# Fitting a Minibinder to a Helical Face of PhoU

The surface this binder covers is built from neighboring helices and a connecting loop, with a patch of hydrophobic side chains bordered by charged ones. It belongs to PhoU, the phosphate-specific transport system accessory protein from Cyanophyceae. The binder, 76 residues long, lays its third and fourth helices across the patch.

Target sequence: MTISYSLNESKQFKHRSRRLEQDLLLMGALVEQSFRLAHSSLFQREIGAAEQIPQIDRKIDRFYHQIEIECAELMAIVSPAAQDLRRLSAFMQMVRDLERIGDYAKDISEISLKLFPYPVAHPCLPAIEQMSHHARAMLEASLAALSNLDGTAGPTVHKLDDVVDRAYDEIYQTLASQRNLQGSVEPTILLALTIRHLERMADHATNIAYRVTFIVTGSRKLVKDKGNG

Starting binder: MDNLEKIIELVKEYYGGNVELLEKLIEAVEKSKDKSELIVELIKIFDEFPSHDMDNEINLMEAVVDYFEELKDEKR

The two are predicted to dock like this:
């Protein structure tokens, strides 16, 4: 098969690919911002933070669609090198992971608004806040790995995910063992949804770190199955 | 409205009348010992089914808990 690239077309492919990587990092920054605001809204009761998230989510959605389309267009170019296909495939998967994390952050902010009228802090909130700190640190580490193309971050991020998984199990057991629930069950439902969202956000962050490993090494090390929803 | 009828109507409205979901919700009510165990089981069930809106999911879960409480009161 004769390569159909002209010199100018090859230069444009590299430019578009670099722009795509920059857009992915910008989307990551918006997702990180949404997660931080959701955390503040829920744990610091700063509902003004939750009000900012819908606008940020619209920007995240636009990046998701733009990046998805550009990845597909670049993958359709005849005879891209195998390394370029690997990179584009990883980017398509990462943009989905980031969009999911952004959606869960938005849901957590909505939970914070629903919990706000309830007068007493739930005993599980401090443990859930620590779980959120760990999940945020995982996202930050995964995005730093992408920015630096650090293919070695996967195992470190995975160890943090184990911490989040243990927190999930412990809080789950505490919620399941509560006796004599008084009044509305809504707070218990909302907290159970929160820990599920945080666990899923952590799974998606882990996926991002392993997709960076795939870009750098070509190895398709397994990502956690918990995130395939 | 009967609490069971409310669950059926919400499954129709929110989940397209998904029979598998309805069966899992009723099974969870029948086998759970208390509200806390039920709520945790409901989270697992809804993880398996497409969510359209978190408010709809919460409303349906609350209707299921209400049905559970109704059945517990009838046994007394």
């Amino acid at each position: 098969m004769t390569i159909s690239y002209s010199l100018n077309e090859s230069k444009q492919f590299k430019h578009r690919s670099r722009r795509l990587e920059q857009d992915l990092l910008l989307m990551g920054a918006l997702v990180e911002q949404s997660f931080r605001l959701a955390h503040s809204s829920l744990f610091q009761r700063e509902i003004g933070a939750a009000e900012q998230i819908p606008q940020i989510d619209r920007k995240i959605d636009r990046f998701y669609h733009q990046i998805e389309i550009e990845c597909a267009e670049l993958m359709a170019i005849v005879s891209p090198a195998a390394q370029d296909l690997r990179r584009l495939s990883a980017f398509m998967q990462m943009v989905r992971d980031l969009e999911r994390i952004g959606d869960y952050a938005k849901d957590i902010s909505e939970i914070s608004l629903k919990l706000f009228p309830y007068p007493v802090a739930h005993p599980c909130l401090p443990a859930i806040e620590q779980m959120s700190h760990h999940a945020r640190a995982m996202l930050e580490a995964s995005l730093a790995a992408l920015s630096n193309l650090d293919g070695t971050a996967g195992p470190t991020v995975h160890k943090l995910d184990d911490v989040v998984d243990r927190a999930y199990d412990e809080i789950y057991q505490t919620l399941a063992s509560q006796r004599n629930l008084q009044g509305s069950v809504e707070p218990t439902i909302l907290l159970a949804l929160t820990i599920r969202h945080l666990e899923r956000m952590a799974d998606h962050a882990t996926n991002i770190a392993y997709r960076v490993t795939f870009i750098v090494t070509g190895s398709r090390k397994l990502v956690k199955d918990k995130g395939n929803g | 409205m009967d609490n069971l009828e409310k669950i059926i109507e919400l499954v129709k409205e929110y989940y397209g009348g998904n029979v598998e979901l309805l069966e899992k919700l009723i099974e969870a009510v029948e086998k759970s010992k208390d509200k806390s165990e039920l709520i945790v089981e409901l989270i697992k069930i809804f993880d398996e089914f497409p969510s359209h809106d978190m408010d709809n999911e919460i409303n349906l879960m609350e209707a299921v808990v209400d049905y559970f409480e109704e059945l517990k009161d009838e046994k007394r």

All structures and binding effects here are predictions drawn from computer-generated interfaces, and none has been measured. Each mutant is made from, and compared with, the best design so far, called the working design. Residues numbered above 100 belong to the target, and all others mentioned belong to the binder.

## 1. S36->L and V65->W

Binder S36, in helix 3, hydrogen-bonds to the backbone of target Q178, while V65, in helix 4, rests against target V185. With S36->L and V65->W, the predicted affinity of the binder for the target falls.

The mutant cannot be placed reliably, so its contacts are unknown. Both new side chains are larger and may crowd the interface. The starting binder remains the working design.

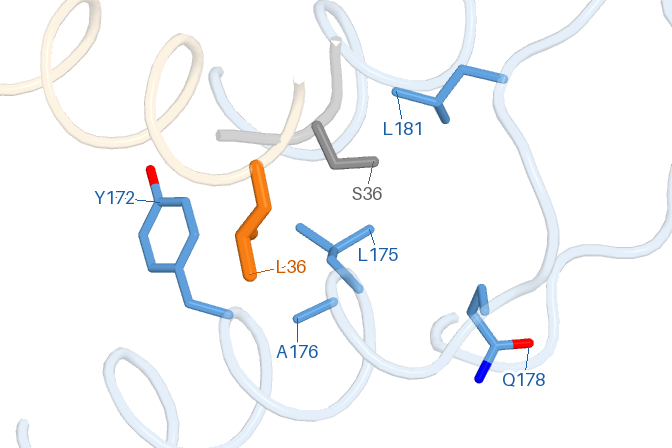
The S36->L site, with the old side chain in gray, the new one in orange, and target Y172, L175, A176, Q178 and L181 in blue. Here and below, any dashes link polar atoms that lie close in one sampled model; a bond that most other predictions lack is treated as absent in the text.

## 2. K35->Y and M54->Y

Binder K35, in helix 3, lies against target L181 and V185, and M54, in helix 4, against D107 and I111. Our model estimates that tyrosine at both positions diminishes binding.

No dependable complex emerges. A rigid ring may fit poorly where a flexible chain lay, though either substitution could be responsible. Neither is kept.

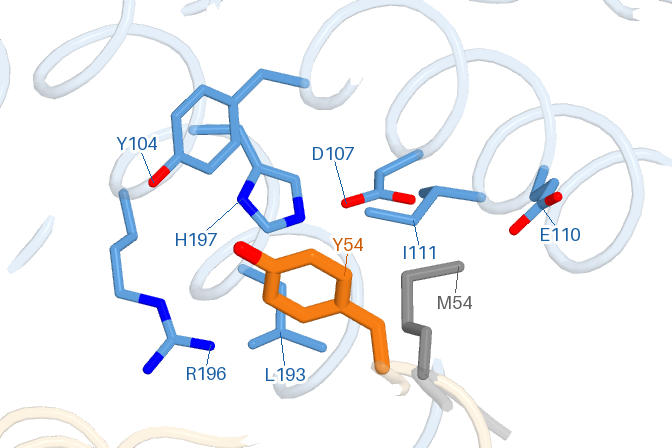
M54->Y among target D107, E110, I111 and L193.

## 3. K44->A and D47->W

On helix 3, binder K44 grazes target Y172, and D47 forms salt bridges with R196 and R200. Under K44->A and D47->W, computed affinity for the target goes down.

The binding geometry is uncertain. Bulky tryptophan may be hard to accommodate beside the arginines, and alanine offers Y172 little to touch. The working design is unchanged.

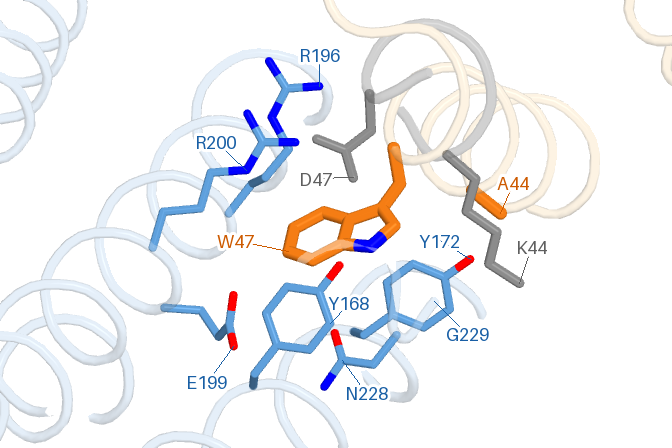
D47->W and K44->A near target Y172, R196 and R200.

## 4. S36->G and V40->M

This mutant removes the serine side chain that bonds to target Q178 and lengthens binder V40, which touches A176 one helical turn along. On this prediction, the pair would make binding much stronger.

M40 reaches target Y172, L175, A176 and A192 and makes a backbone hydrogen bond to Y172, while G36 only brushes the surface. Binder E37 gains a backbone-to-backbone hydrogen bond with A176, D47 settles against R196, and I58 against I189. Glycine plausibly lets helix 3 approach closely while methionine fills a hydrophobic hollow, although their contributions cannot be separated. This becomes the working design.

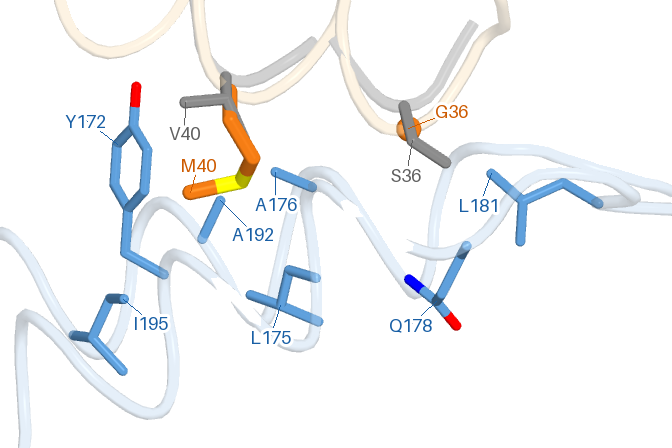
V40->M and S36->G with target Y172, L175, A176, Q178 and A192.

## 5. K44->E and D47->E

Binder K44 now touches and hydrogen-bonds to target Y172, while D47 lies against R196 and pairs with R200. With glutamate at both positions, predicted affinity stays about where it was.

The glutamates reproduce those contacts, which probably explains the small effect. Binder I43 gains a backbone hydrogen bond to R196 as M40 loses its own to Y172. The substitutions are not carried forward.

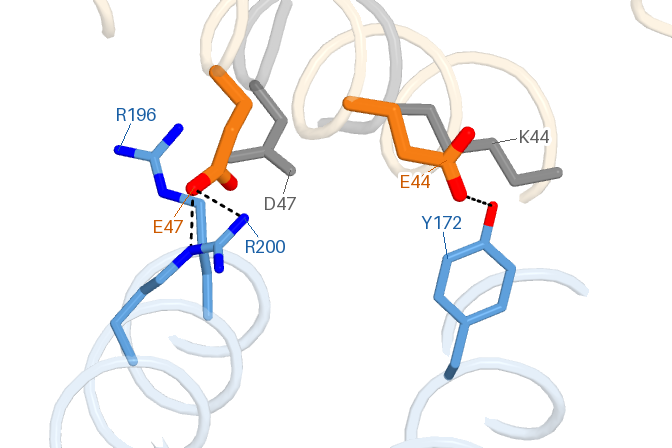
D47->E and K44->E beside target Y172, R196 and R200.

## 6. I39->L and F46->E

In helix 3, binder I39 nestles against target V185, T188 and I189, whereas F46 scarcely reaches R196. Our model estimates that I39->L with F46->E greatly diminishes binding.

There is no trustworthy arrangement to inspect. Leucine's different branching may fit the patch poorly, or replacing an aromatic ring with a charge may disturb the binder's own packing. Both are dropped.

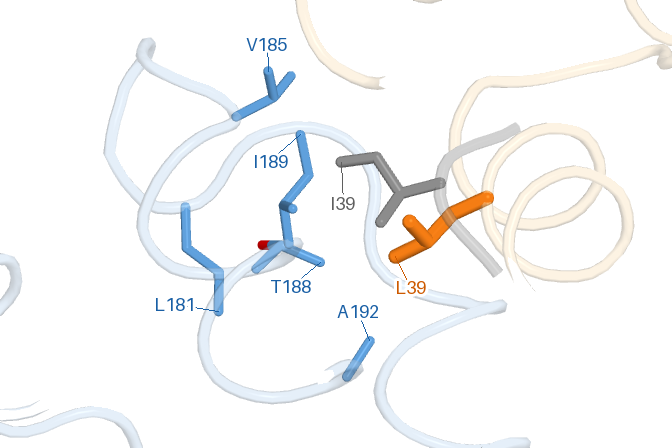
I39->L facing target V185, T188 and I189.

## 7. I39->V and M61->G

Binder I39 shares target I189 with M61 of helix 4, and this mutant shortens both side chains. Under these substitutions, modelled affinity goes down.

V39 keeps T188 and I189 but loses V185, and G61 hardly meets I189. Binder D47 gains a salt bridge with R196, but K35 leaves V185, I58 leaves I189, and M40 loses its hydrogen bond. Thinner packing around I189 is a likely cause, and glycine may also loosen helix 4. The working design stands.

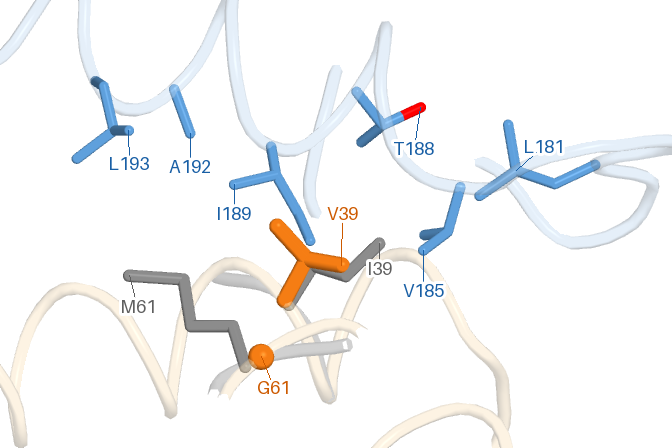
I39->V and M61->G around target V185, T188, I189 and L193.

## 8. M40->V and I43->Q

Binder M40 sits among target Y172, L175, A176 and A192, and I43, a turn further along helix 3, covers A192, L193 and R196. On this prediction, M40->V with I43->Q would make binding much weaker.

The model finds no convincing placement. Valine presumably gives up methionine's reach, while glutamine brings a polar amide onto a largely hydrophobic surface. The mutant is set aside.

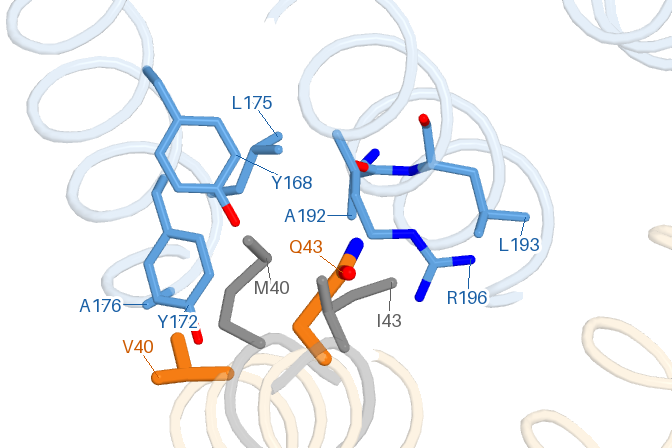
I43->Q and M40->V with target Y172, A176, A192, L193 and R196.

## 9. K33->E

Binder K33 lies in the loop before helix 3 and has no lasting contact with the target. With K33->E, the predicted affinity rises.

E33 has no lasting contact either, so direct interactions do not explain the gain. One possibility is that a negative charge suits the neighborhood of target R179. E33 joins the working design.

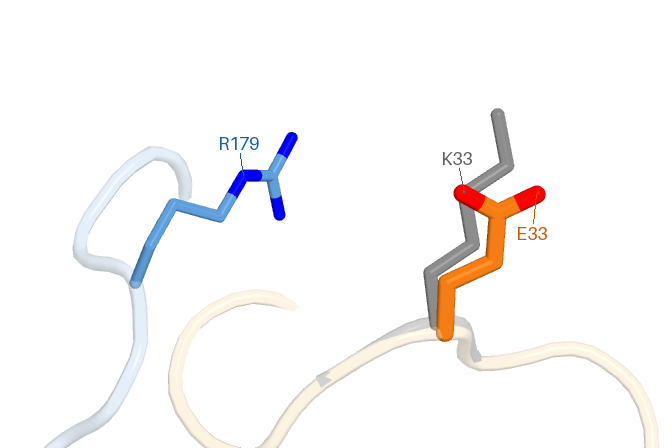
K33->E and target R179.

## 10. D47->S and E62->K

Binder D47 touches target R196 and forms a salt bridge with R200. On helix 4, E62 sits close to the like charge of target E186. Our model estimates that D47->S with E62->K boosts binding.

S47 hydrogen-bonds to R200, and K62 lies against E186 in a salt bridge. Turning repulsion into attraction is an appealing explanation, but the serine may contribute too. Both are carried forward.

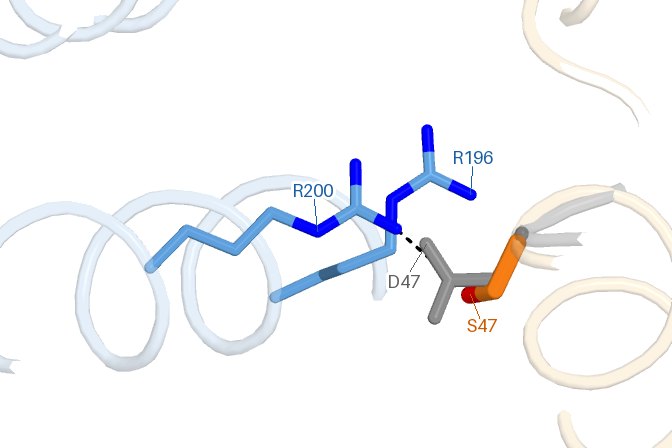
D47->S beside target R196 and R200.

## 11. I39->V and K44->D

Binder I39 contacts target V185, T188 and I189, and K44 leans on Y172. Under I39->V and K44->D, computed affinity goes up.

D44 both touches Y172 and hydrogen-bonds to it. V39 retains T188 and I189 but releases V185, as does binder K35, and I43 loses R196. The new hydrogen bond may outweigh the lost packing. Since valine is acceptable here, suspicion for the decline in mutant 7 shifts toward M61->G. Both substitutions enter the working design.

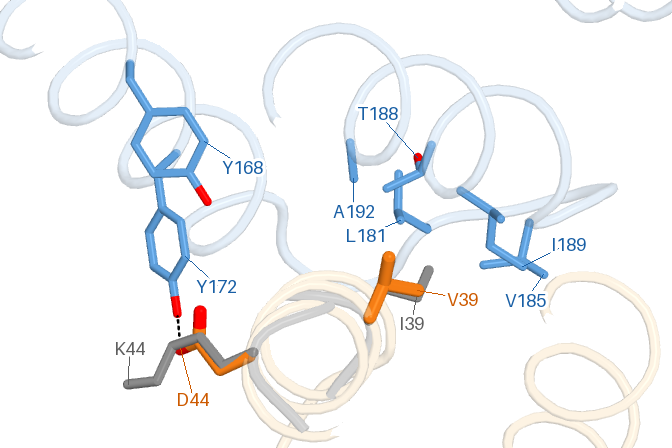
I39->V and K44->D with target Y172, V185, T188 and I189.

## 12. E37->Q

Binder E37, in helix 3, hydrogen-bonds through its backbone to the backbone of target A176. On this prediction, E37->Q would make binding essentially no different.

Q37 keeps the bond, as is reasonable for an interaction that uses no side-chain atoms. The working design retains E37.

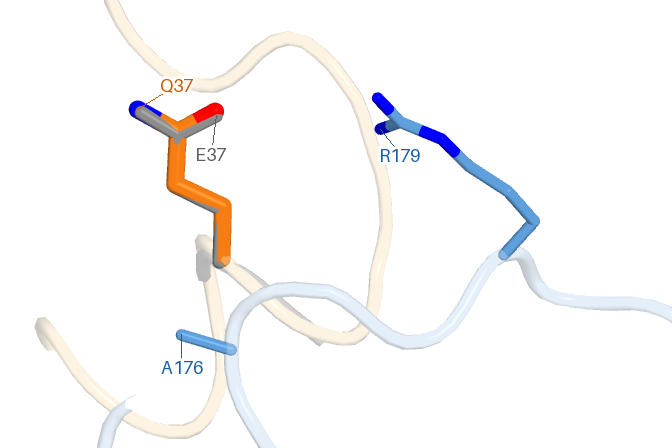
E37->Q near target A176 and R179.

## 13. D66->N

Binder D66, in helix 4, makes no persistent contact with the target. With D66->N, expected affinity stays roughly level.

N66 is equally disengaged, so this charge probably lies too far from the interface to matter. D66 stays.

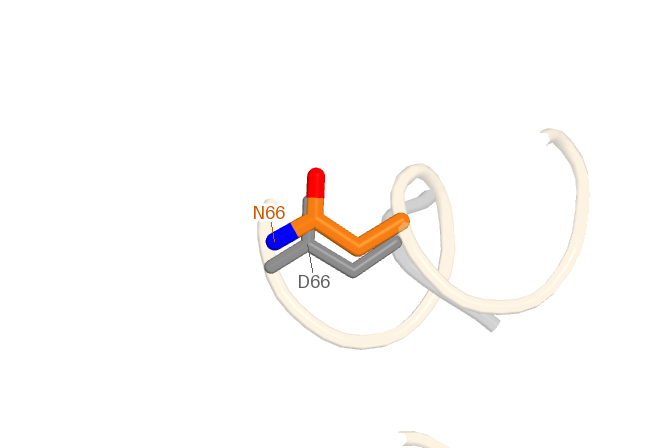
D66->N, with no target residue close enough to be drawn.

## 14. D34->G and D53->K

Both binder aspartates lie in loops. D34 rests against target R179 in a salt bridge and hydrogen-bonds to the backbone of N180, while D53 has no regular partner on the target. Our model estimates that the two substitutions leave binding about the same.

Neither new residue holds on to the target. However, binder G36 gains a backbone-to-backbone hydrogen bond with Q178 and I43 regains R196, which may offset the losses. The mutant is not adopted.

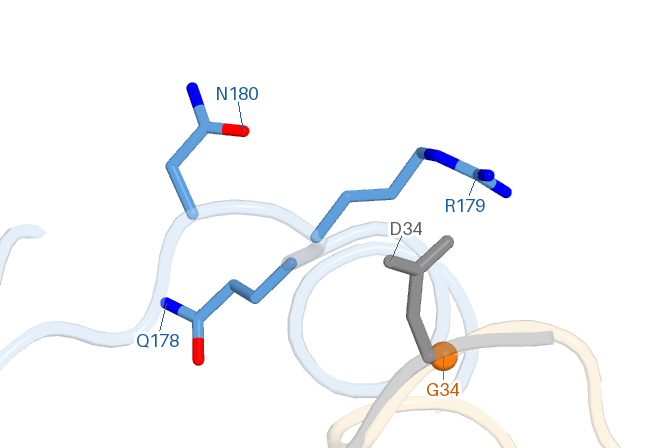
D34->G beside target Q178, R179 and N180.

## 15. E37->D and M40->L

Binder E37 bonds to the backbone of target A176, at the edge of the hollow that M40 occupies. Under E37->D and M40->L, predicted affinity goes down sharply.

D37 loses the backbone bond. L40 keeps A176 and its interactions with Y172 but misses L175 and A192. Binder D44 also stops packing against Y172, though K35 regains V185. Branched leucine may lack the necessary reach, and aspartate, a poorer helix former, may unsettle the backbone. Neither is kept.

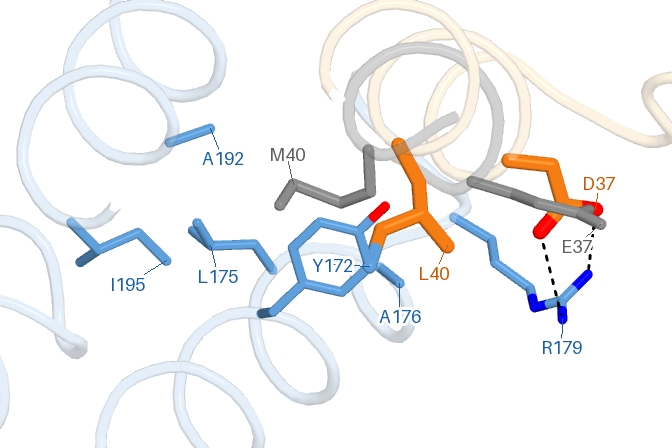
M40->L and E37->D with target Y172, L175, A176 and A192.

## 16. G36->M

Binder G36 skims target L175, A176, Q178 and L181. On this prediction, G36->M would make binding far weaker.

M36 presses against Q178, L181 and T188, and binder K35 and V39 pick up V185. Yet K35 loses its packing and hydrogen bond with L181, D34 no longer rests on R179, and D55 approaches the like charge of target E110. This single substitution suggests that bulk here wedges the binder out of position, even while making contacts of its own. G36 stays.

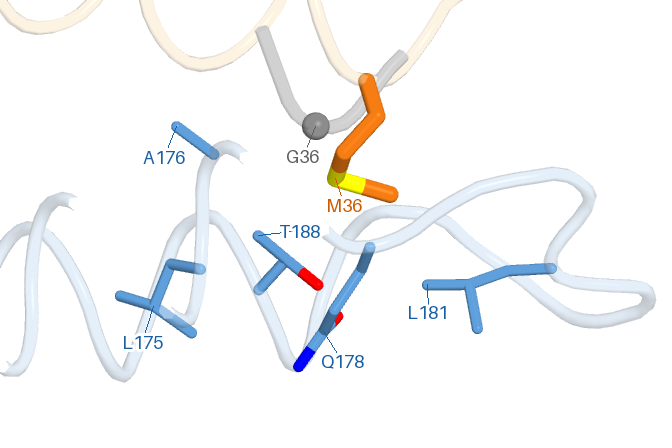
G36->M among target L175, A176, Q178, L181 and T188.

## 17. M40->F and M61->N

Binder M40 spans the hollow from target Y172 to A192, and M61 covers I189. With M40->F and M61->N, the modelled affinity falls steeply.

F40 touches only A176, while N61 still meets I189. Binder K35 and V39 gain V185 and I43 gains Y172, but the hydrogen bonds from K35 to L181 and E37 to A176 disappear, along with D34's packing against R179. The rigid ring probably fits the hollow badly and shifts helix 3, and polar asparagine may add to the cost. The working design is unchanged.

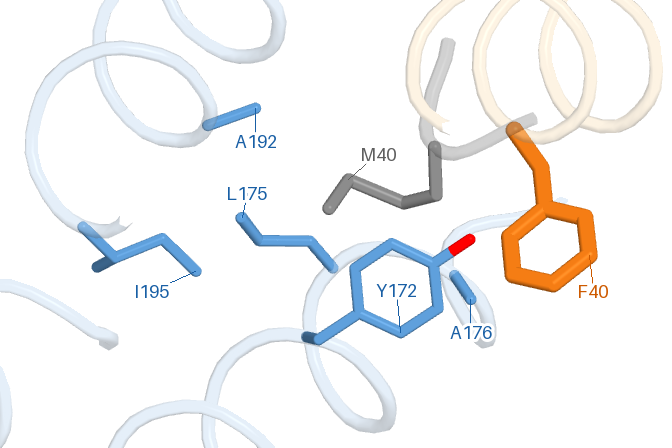
M40->F facing target Y172, L175, A176, A192 and I195.

## 18. M40->A and E57->Y

This mutant trims binder M40, in its hollow beside target Y172, and replaces E57, which forms a salt bridge from helix 4 to R196. Our model estimates that the pair severely diminishes binding.

The complex is too uncertain to interpret. Alanine would presumably leave the hollow empty, and tyrosine cannot supply the salt bridge. Both are discarded.

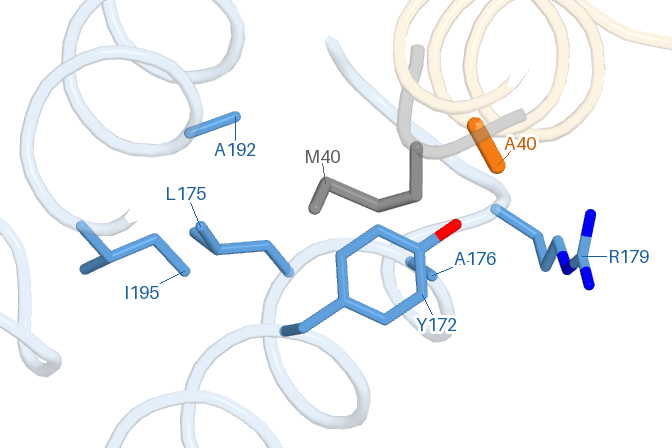
M40->A with target Y172, L175, A176 and A192.

## What this target wants from a binder

The best design overall is mutant 11, which carries K33->E, S36->G, I39->V, V40->M, K44->D, D47->S and E62->K. It is predicted to bind far better than the starting binder, and its interface is modelled with confidence.

Final binder: MDNLEKIIELVKEYYGGNVELLEKLIEAVEKSEDKGELVMELIDIFSEFPSHDMDNEINLMKAVVDYFEELKDEKR

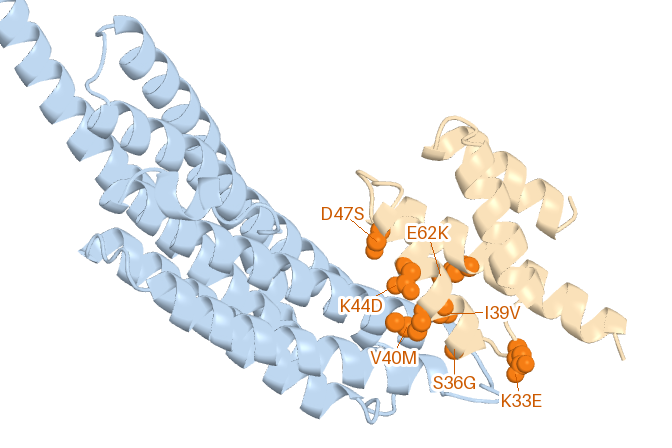
The whole final complex, with the target in pale blue, the binder in pale orange, and side chains that differ from the start as orange spheres.

The predictions favor a closely seated helix 3, with glycine at binder position 36, the backbone of residue 37 bonded to target A176, and a long, flexible methionine at 40. Every mutant that replaces M40 fares far worse, although each also carries a second substitution. Hydrophobic binder residues V39, I43, M54, I58, M61 and V65 complete the core over target I111, V185, T188, I189, A192 and L193.

At the rim, the predictions favor complementary polar groups: lysine at 62 opposite target E186, aspartate at 44 beside Y172, and a small polar residue at 47 near R200, all introduced in pairs, along with glutamate at 33. Binder D55 and E57 pair with target K114 and R196, and K35 holds L181, while D34's link to R179 appears replaceable.

The computed results argue most directly against bulk at position 36. More tentatively, they discourage short, branched or aromatic side chains at 40, large rings at the rim, and glycine or polar residues at 61 or a polar one at 43.